# Editing a minibinder against a phage-related protein

This site posed the problem of covering exposed aromatic and aliphatic side chains while also satisfying the charged groups and open loop backbone around them. The target was a phage-related protein from Actinomycetota, possibly a single domain of it, and the binder was a helical minibinder of 66 residues.

Target sequence: MDEFEVVFYRRKDGSRPMDAFLGSLDRKLRAKAVRDLKELRVNASMLCEPHSKAMSKGLFELRIRQGGNIARAFYFFFDGHRIIVTNGFVKKSHKTPRRELERALRFKADWEERHRHG

Starting binder sequence: SESEKRIRSFNSLAKFFEKYKNDKKRLKFLLAIVESFLANMPSKKDPEVKKMKEELKKKIEEALKQ

A model of the two together, with the target as the first chain:
């Protein structure tokens, strides 16, 4: 029984940044990303360290690790039971790129504006 | 129903609190989650669930003061 519903953010044109991200990953990292994203539905321990990091302004970052590769996916909480996943990236350094964080915040604001009351 | 899903999600967070109420790092993270939900709650649809989350927030804050 799902504790949270995981939803991928969708732009006004219907595209989902997470589809492009997952399509860009090699097979093993993609499989791990899919598994970790599905686990968010049923495992509250995925919502804290070491699996997730709290960012600013209500944004969170999921850490997806497969061998030596690290991917990250940003998400936020909405409507009492939903986890909205905005975008992801493959990280080559320890720092989260400011550009990707700013994209996630823009997507979060867009979602909130369009779904504030249903 | 949406209300049932919101209650299940709340119960998950409440269980997390009870399990880790003496772990300040986890409680600070849980507080961030609860605050994020409260910022995006549909207040007119489920006022009782919103109140439940507000009460959980208070419990977390009090536990962090211990």
């Amino acid at each position: 029984m799902d504790e949270f519903e995981v939803v991928f953010y969708r732009r006004k044109d219907g595209s989902r940044p997470m589809d492009a991200f997952l399509g860009s990953l090699d097979r093993k990292l993609r499989a791990k990303a899919v598994r970790d994203l599905k686990e968010l539905r049923v495992n509250a321990s995925m919502l804290c360290e070491p699996h997730s990091k709290a960012m600013s302004k209500g944004l969170f970052e999921l850490r997806i690790r497969q061998g030596g590769n690290i991917a990250r996916a940003f998400y936020f909480f909405f409507d009492g039971h939903r986890i909205i996943v905005t975008n992801g990236f493959v990280k080559k350094s320890h720092k989260t790129p400011r550009r990707e964080l700013e994209r996630a915040l823009r997507f979060k604001a867009d979602w909130e504006e369009r779904h504030r009351h249903g | 129903s949406e209300s049932e899903k919101r209650i299940r999600s709340f119960n998950s967070l409440a269980k997390f609190f009870e399990k880790y109420k003496n772990d300040k790092k986890r409680l600070k993270f849980l507080l961030a989650i609860v605050e994020s939900f409260l910022a995006n709650m549909p207040s007119k649809k489920d006022p009782e669930v919103k109140k439940m989350k507000e009460e959980l927030k208070k419990k977390i804050e009090e536990a962090l003061k211990q």

The structures and binding outcomes here are all predictions, with no experimental measurements behind them.

In the starting model, binder helix 1 ran past the target's N-terminal residues and its Asp79–His81 loop. Helix 2 lay across target Leu47, Phe60 and Phe77, and helix 3 reached target Gly80. A script made each edit on the incumbent, the top-ranked design at that point, which was initially the starting sequence.

1. F37H, in helix 2, was predicted to impair binding. The binder's phenylalanine had nestled among target Phe4, Phe77, Phe78, Gly80 and His81. Histidine kept the contact with Phe77 and hydrogen-bonded to the Gly80 backbone, but gave up the rest. The new bond was apparently poor compensation for putting a smaller, more polar ring in this aromatic cluster, and the edit was dropped.

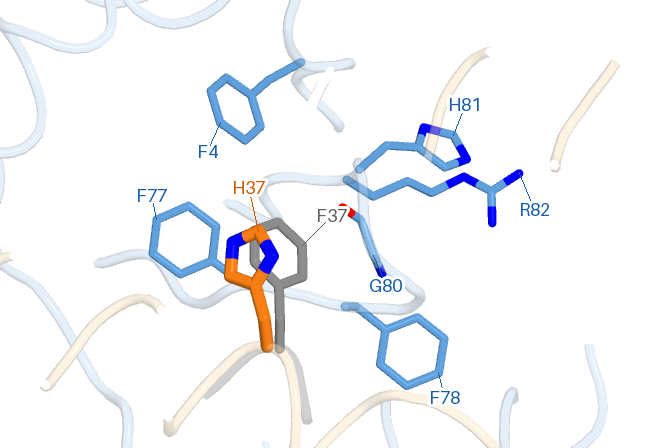
F37H, with the old side chain in gray, the new one in orange, and target residues including Phe4, Phe77 and Gly80 in blue. Each close-up shows one of several predicted models, with close polar atoms joined by dashes; the text goes by what most predictions agree on, which may be fewer bonds.

2. With S9Y in helix 1, predicted binding was far weaker. Binder Ser9 had hydrogen-bonded to the backbone of target Glu3 while sitting against Phe4 and His81. The tyrosine design could not be placed reliably on the target, so it offered no contacts to interpret. A plausible inference is that the helix approached too closely here to admit a large ring.

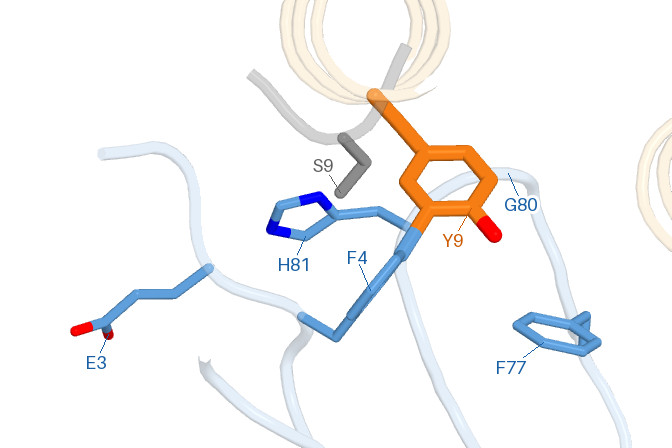
S9Y, shown with target Glu3, Phe4 and His81.

3. P42R, in the loop after helix 2, left predicted binding essentially unchanged. Proline had rested against target Asp79. Arginine formed a salt bridge with that residue and reached target Arg116 and Gly118, but also brought its positive charge near target Arg82. Attraction and repulsion may have cancelled, and the incumbent stayed.

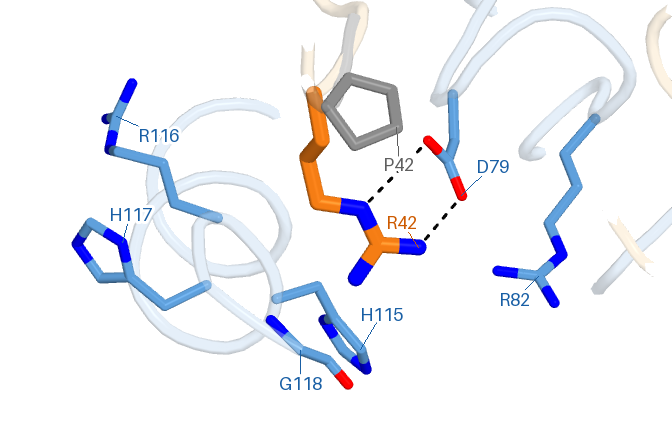
P42R among target Asp79, Arg82, Arg116 and Gly118.

4. The helix 1 edit S12K underperformed the incumbent in silico. The binder's serine had made a hydrogen bond to target Glu3. Lysine still lay against Glu3 and extended to target Ala44, but it lost that bond and formed no salt bridge, despite the opposite charges. A short, well-placed hydroxyl seemed to be worth more than a flexible cation.

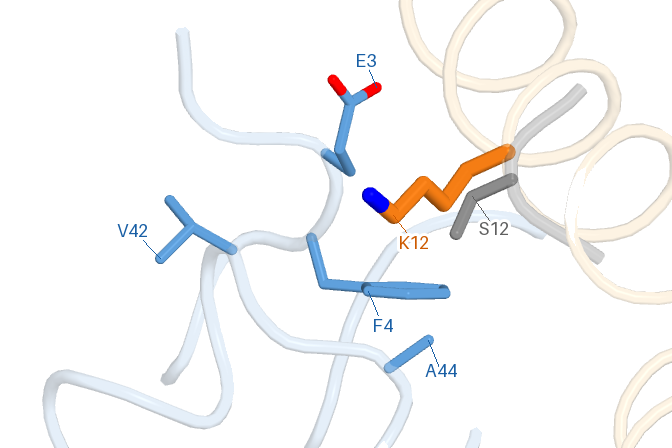
S12K beside target Glu3, Phe4 and Ala44.

5. E2Y, at the start of helix 1, weakened the modelled interaction. Binder Glu2 had sat near the like charge of target Asp79, but it also hydrogen-bonded to His81 and formed a salt bridge with Arg82. Tyrosine merely grazed Asp79. Losing those polar partners probably cost more than relieving the repulsion returned.

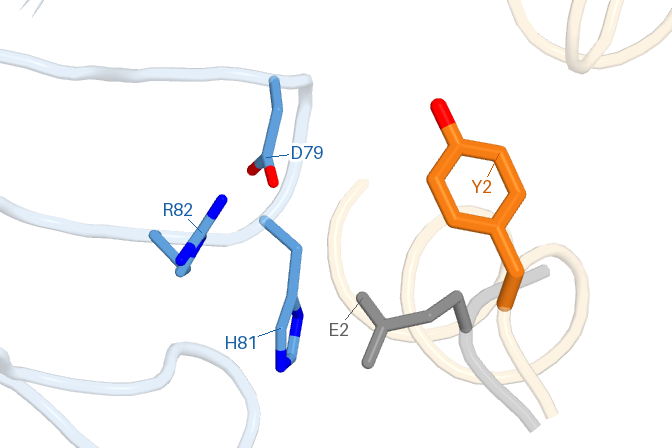
E2Y with target Asp79, His81 and Arg82.

6. F37L, back in helix 2, was expected to hurt binding. Leucine held on to target Phe77 and Gly80 but no longer reached Phe4, Phe78 or His81. Taken with the histidine design, this suggested that neither hydrophobicity nor a ring was sufficient alone, and that the pocket favored the full nonpolar span of phenylalanine.

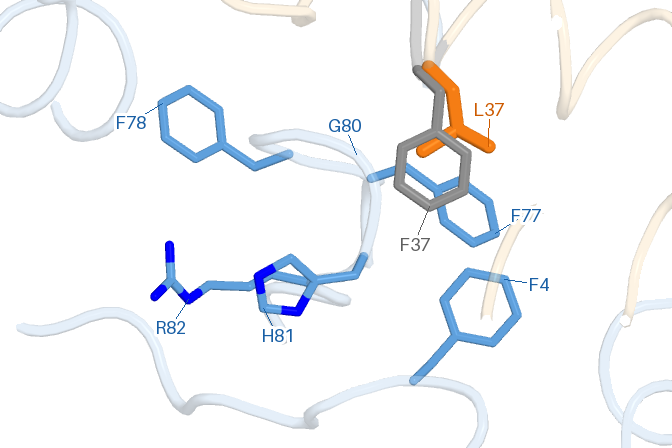
F37L amid target Phe4, Phe77, Phe78, Gly80 and His81.

7. R6K in helix 1 made no appreciable difference to predicted binding. Lysine preserved the salt bridge to target Asp79 and the packing along Asp79, Gly80 and His81, although it lost arginine's hydrogen bond to the Asp79 backbone. A positive charge on a long side chain appeared to be enough. With nothing gained, the binder kept Arg6.

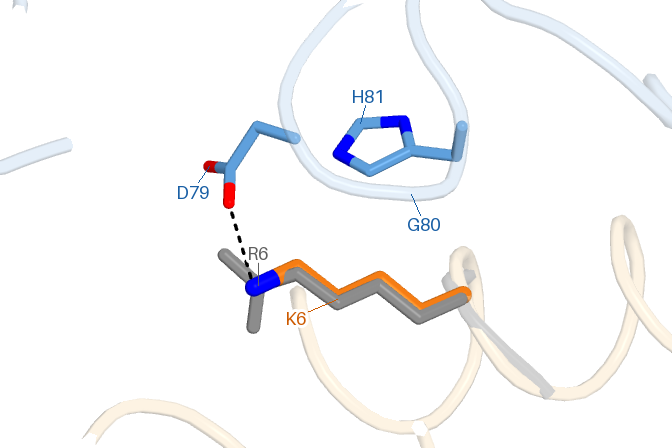
R6K next to target Asp79, Gly80 and His81.

8. The design carrying S36E in helix 2 ran level with the incumbent in silico and was set aside. Serine had hydrogen-bonded to the backbone of target Gly58 and touched Phe77. Glutamate traded that bond for broader contact across Gly58, Phe60 and Phe77, while binder Asn40 disengaged from target Glu112. The exchange looked roughly even.

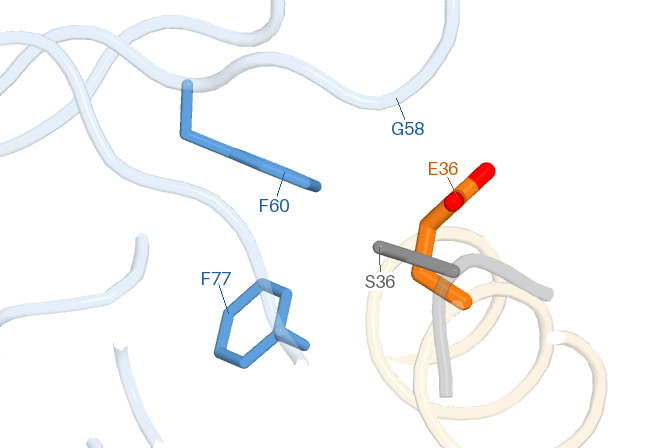
S36E with target Gly58, Phe60 and Phe77.

9. After A32Y, also in helix 2, the modelled interaction was about as strong as before. Alanine had touched only target Phe60, whereas tyrosine added Ala54 and hydrogen bonds to the backbones of Met55 and Gly58. However, binder Ser36 lost target Phe77, and binder Phe37 lost target Phe78 and His81. Losses further along the helix may have offset the local gain, and the edit was not kept.

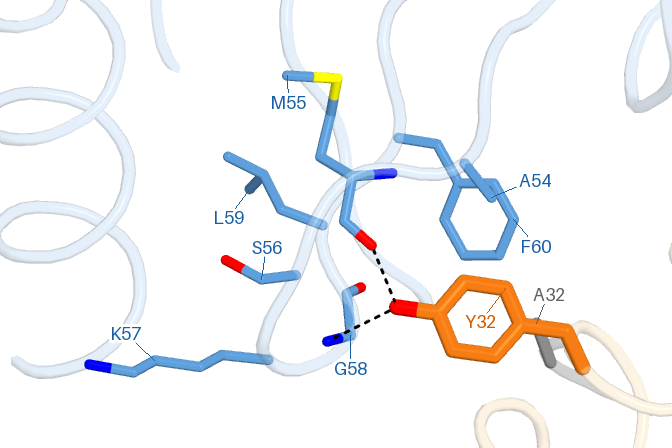
A32Y alongside target Ala54, Met55, Gly58 and Phe60.

10. L13Y, in helix 1, was predicted to impair binding severely. Both leucine and tyrosine leaned on target Phe4. Elsewhere, binder Arg6, Ser36 and Asn40 lost packing against target Asp79, Phe77 and Glu112, respectively. Such losses had also appeared in neutral designs, so the contacts did not explain the size of the drop. The larger, hydroxyl-bearing ring may simply have fitted badly.

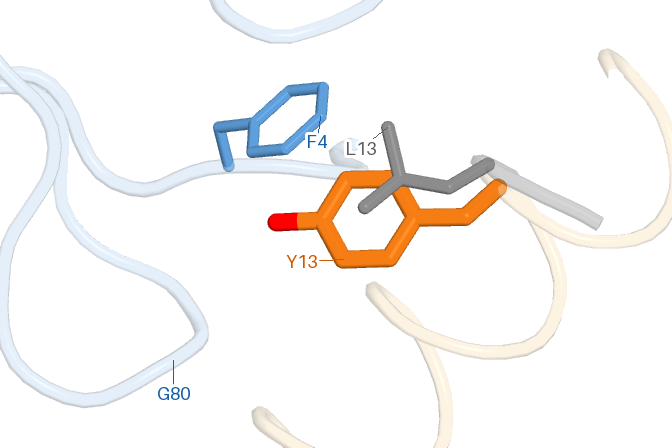
L13Y, shown with target Phe4 and Gly80.

11. Predicted binding was weaker with I33L in helix 2. Leucine met the same target residues as isoleucine, namely Leu47, Phe60 and Phe77, but its neighbors changed partners. Binder Ser36 moved from target Phe77 to Phe60, and binder Phe37 lost target Phe78. Moving the side chain's branch point may have altered how the helix seated.

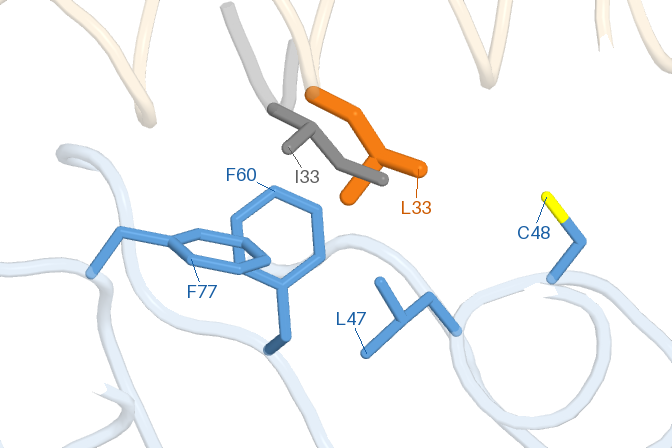
I33L among target Leu47, Cys48, Phe60 and Phe77.

12. S9W in helix 1 underperformed the incumbent in silico by a wide margin. Tryptophan made contact with target Phe4, Gly80 and His81 but lost serine's hydrogen bond to the Glu3 backbone. The salt bridges from binder Glu2 to target Arg82 and from binder Arg6 to target Asp79 also disappeared. Together with the tyrosine design, this suggested that bulk here wedged the helix away from its partners.

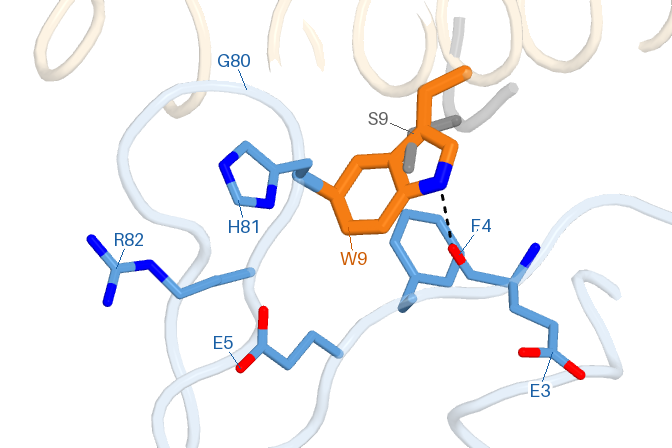
S9W with target Glu3, Phe4, Gly80 and His81.

13. The modelled interaction got weaker with L13V in helix 1. The shorter valine scarcely reached target Phe4, against which leucine had rested, and binder Phe37 lost target Phe78 and His81. Valine is also less comfortable in a helix. Since a larger and a smaller residue had both fared worse, leucine seemed well matched to the space.

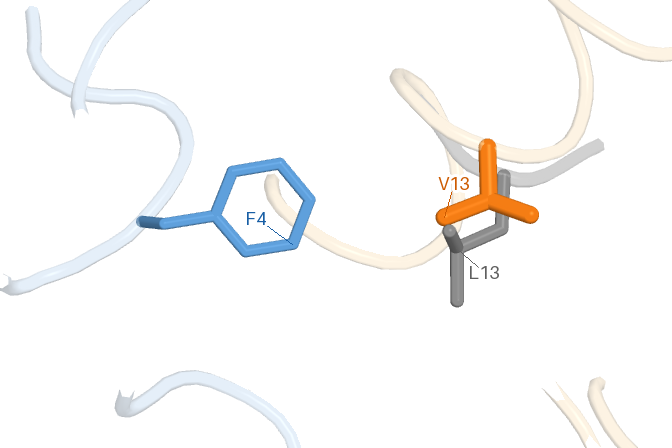
L13V beside target Phe4.

14. The loop edit P42Y was expected neither to help nor to hurt. Tyrosine lay against target Phe78 in place of proline's partner, Asp79, and binder Asn40 lost its hydrogen bonds to the target's Asp79 backbone and Glu112. As with arginine, the loop seemed able to absorb a very different side chain without net benefit, so proline remained.

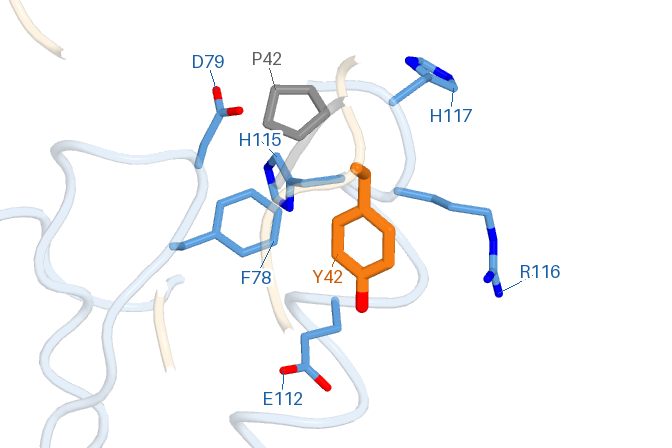
P42Y near target Phe78, Asp79 and Glu112.

15. F29H, in helix 2, was predicted to improve binding. Histidine retained phenylalanine's contacts with target Leu47, Cys48, Lys53, Ala54 and Phe60, gave up Ser52, and added a hydrogen bond to the Leu47 backbone. Binder Arg8 also picked up target Glu3. The likely advantage was a ring that could satisfy a backbone polar group while preserving most of the packing, which histidine had failed to do at binder position 37. This design became the incumbent.

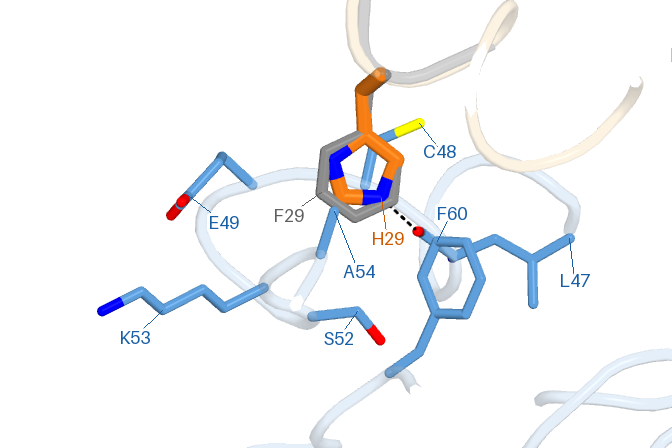
F29H amid target Leu47, Cys48, Ser52, Lys53, Ala54 and Phe60.

16. Adding K53F in helix 3 made predicted binding stronger. The binder's lysine had hydrogen-bonded to the backbone of target Gly80, and phenylalanine instead lay against that residue. Glycine leaves its backbone accessible, which may suit a flat ring. Binder Asn40 meanwhile rearranged its bonding to the target's Asp79 backbone and lost its bond to Glu112, and binder Phe16 gained target Ala44, so the effect may not have been purely local. The incumbent now carried F29H/K53F.

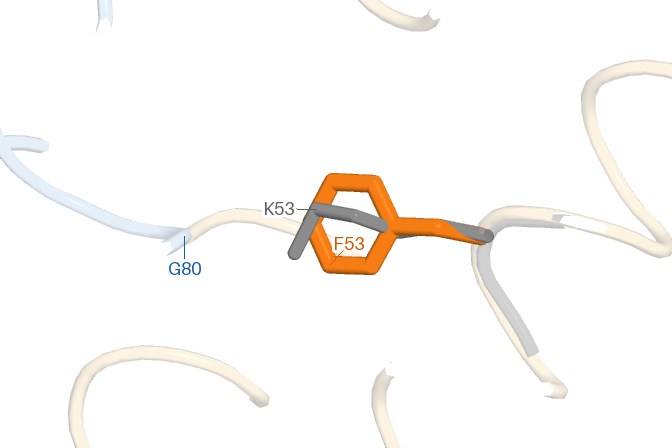
K53F next to target Gly80.

17. N40W, in helix 2, performed about the same as the new incumbent in silico. Asparagine had hydrogen-bonded to the backbones of target Phe77 and Asp79. Tryptophan surrendered those bonds, kept the contact with Phe78, and reached Arg116 and Glu112, hydrogen-bonding to the latter. Binder Met41 and Lys45 also engaged target Gly80 and His117, respectively. The wider footprint apparently only repaid the lost backbone bonds, and the edit was not adopted.

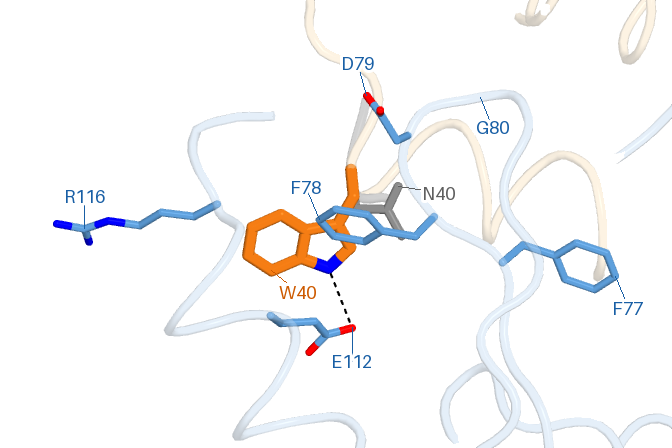
N40W with target Phe77, Phe78, Asp79, Glu112 and Arg116.

18. With I33E in helix 2, predicted binding hardly moved. Glutamate kept target Phe60 and Phe77 but exchanged Leu47 for Ser45. Binder Ser12 and Leu13 also engaged target Ser45, while binder Phe16 shifted from target Ala44 and Cys48 to Met46. That rearrangement may have compensated for placing a charge on a nonpolar patch, though the contacts did not settle why glutamate was tolerated when leucine, on the earlier incumbent, was not. Isoleucine stayed.

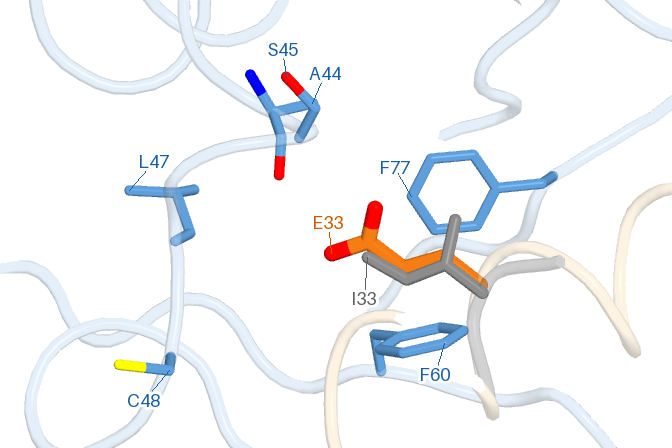
I33E among target Ser45, Leu47, Phe60 and Phe77.

The best design overall was design 16, carrying F29H/K53F. It far outperformed the starting binder in silico, and its interface was predicted with confidence.

Final binder sequence: SESEKRIRSFNSLAKFFEKYKNDKKRLKHLLAIVESFLANMPSKKDPEVKKMFEELKKKIEEALKQ

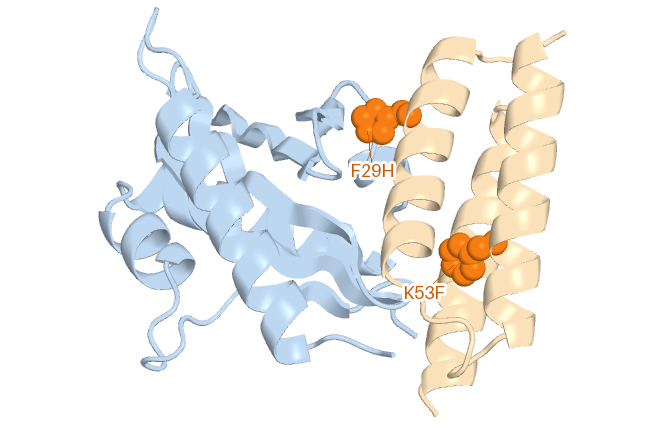
The whole final complex, with the target in pale blue, the binder in pale orange and the side chains changed by F29H/K53F as orange spheres.

For this target, the predictions favored a closely fitted nonpolar center. On the binder, that meant phenylalanine at position 37 in the cluster around target Phe4 and Phe77, and leucine at position 13 against target Phe4. Isoleucine at position 33 covered target Leu47, Phe60 and Phe77, although hydrophobicity there did not appear essential. Around this center, the models preferred side chains that complemented the target's backbone: a small serine at position 9 bonding to Glu3, a histidine at position 29 bonding to Leu47, and a phenylalanine at position 53 resting on Gly80.

Along binder helix 1, they also favored an acid at position 2 for target Arg82 and a short hydroxyl at position 12 for target Glu3, while either arginine or lysine at position 6 served target Asp79. Binder positions 32, 36, 40 and 42 accepted the larger residues tried, but the new contacts brought no predicted gain. The changes to avoid most were large aromatics at position 9 and tyrosine at position 13, followed by smaller residues at 13 or 37, leucine at 33, and loss of the polar pairings at 2 and 12.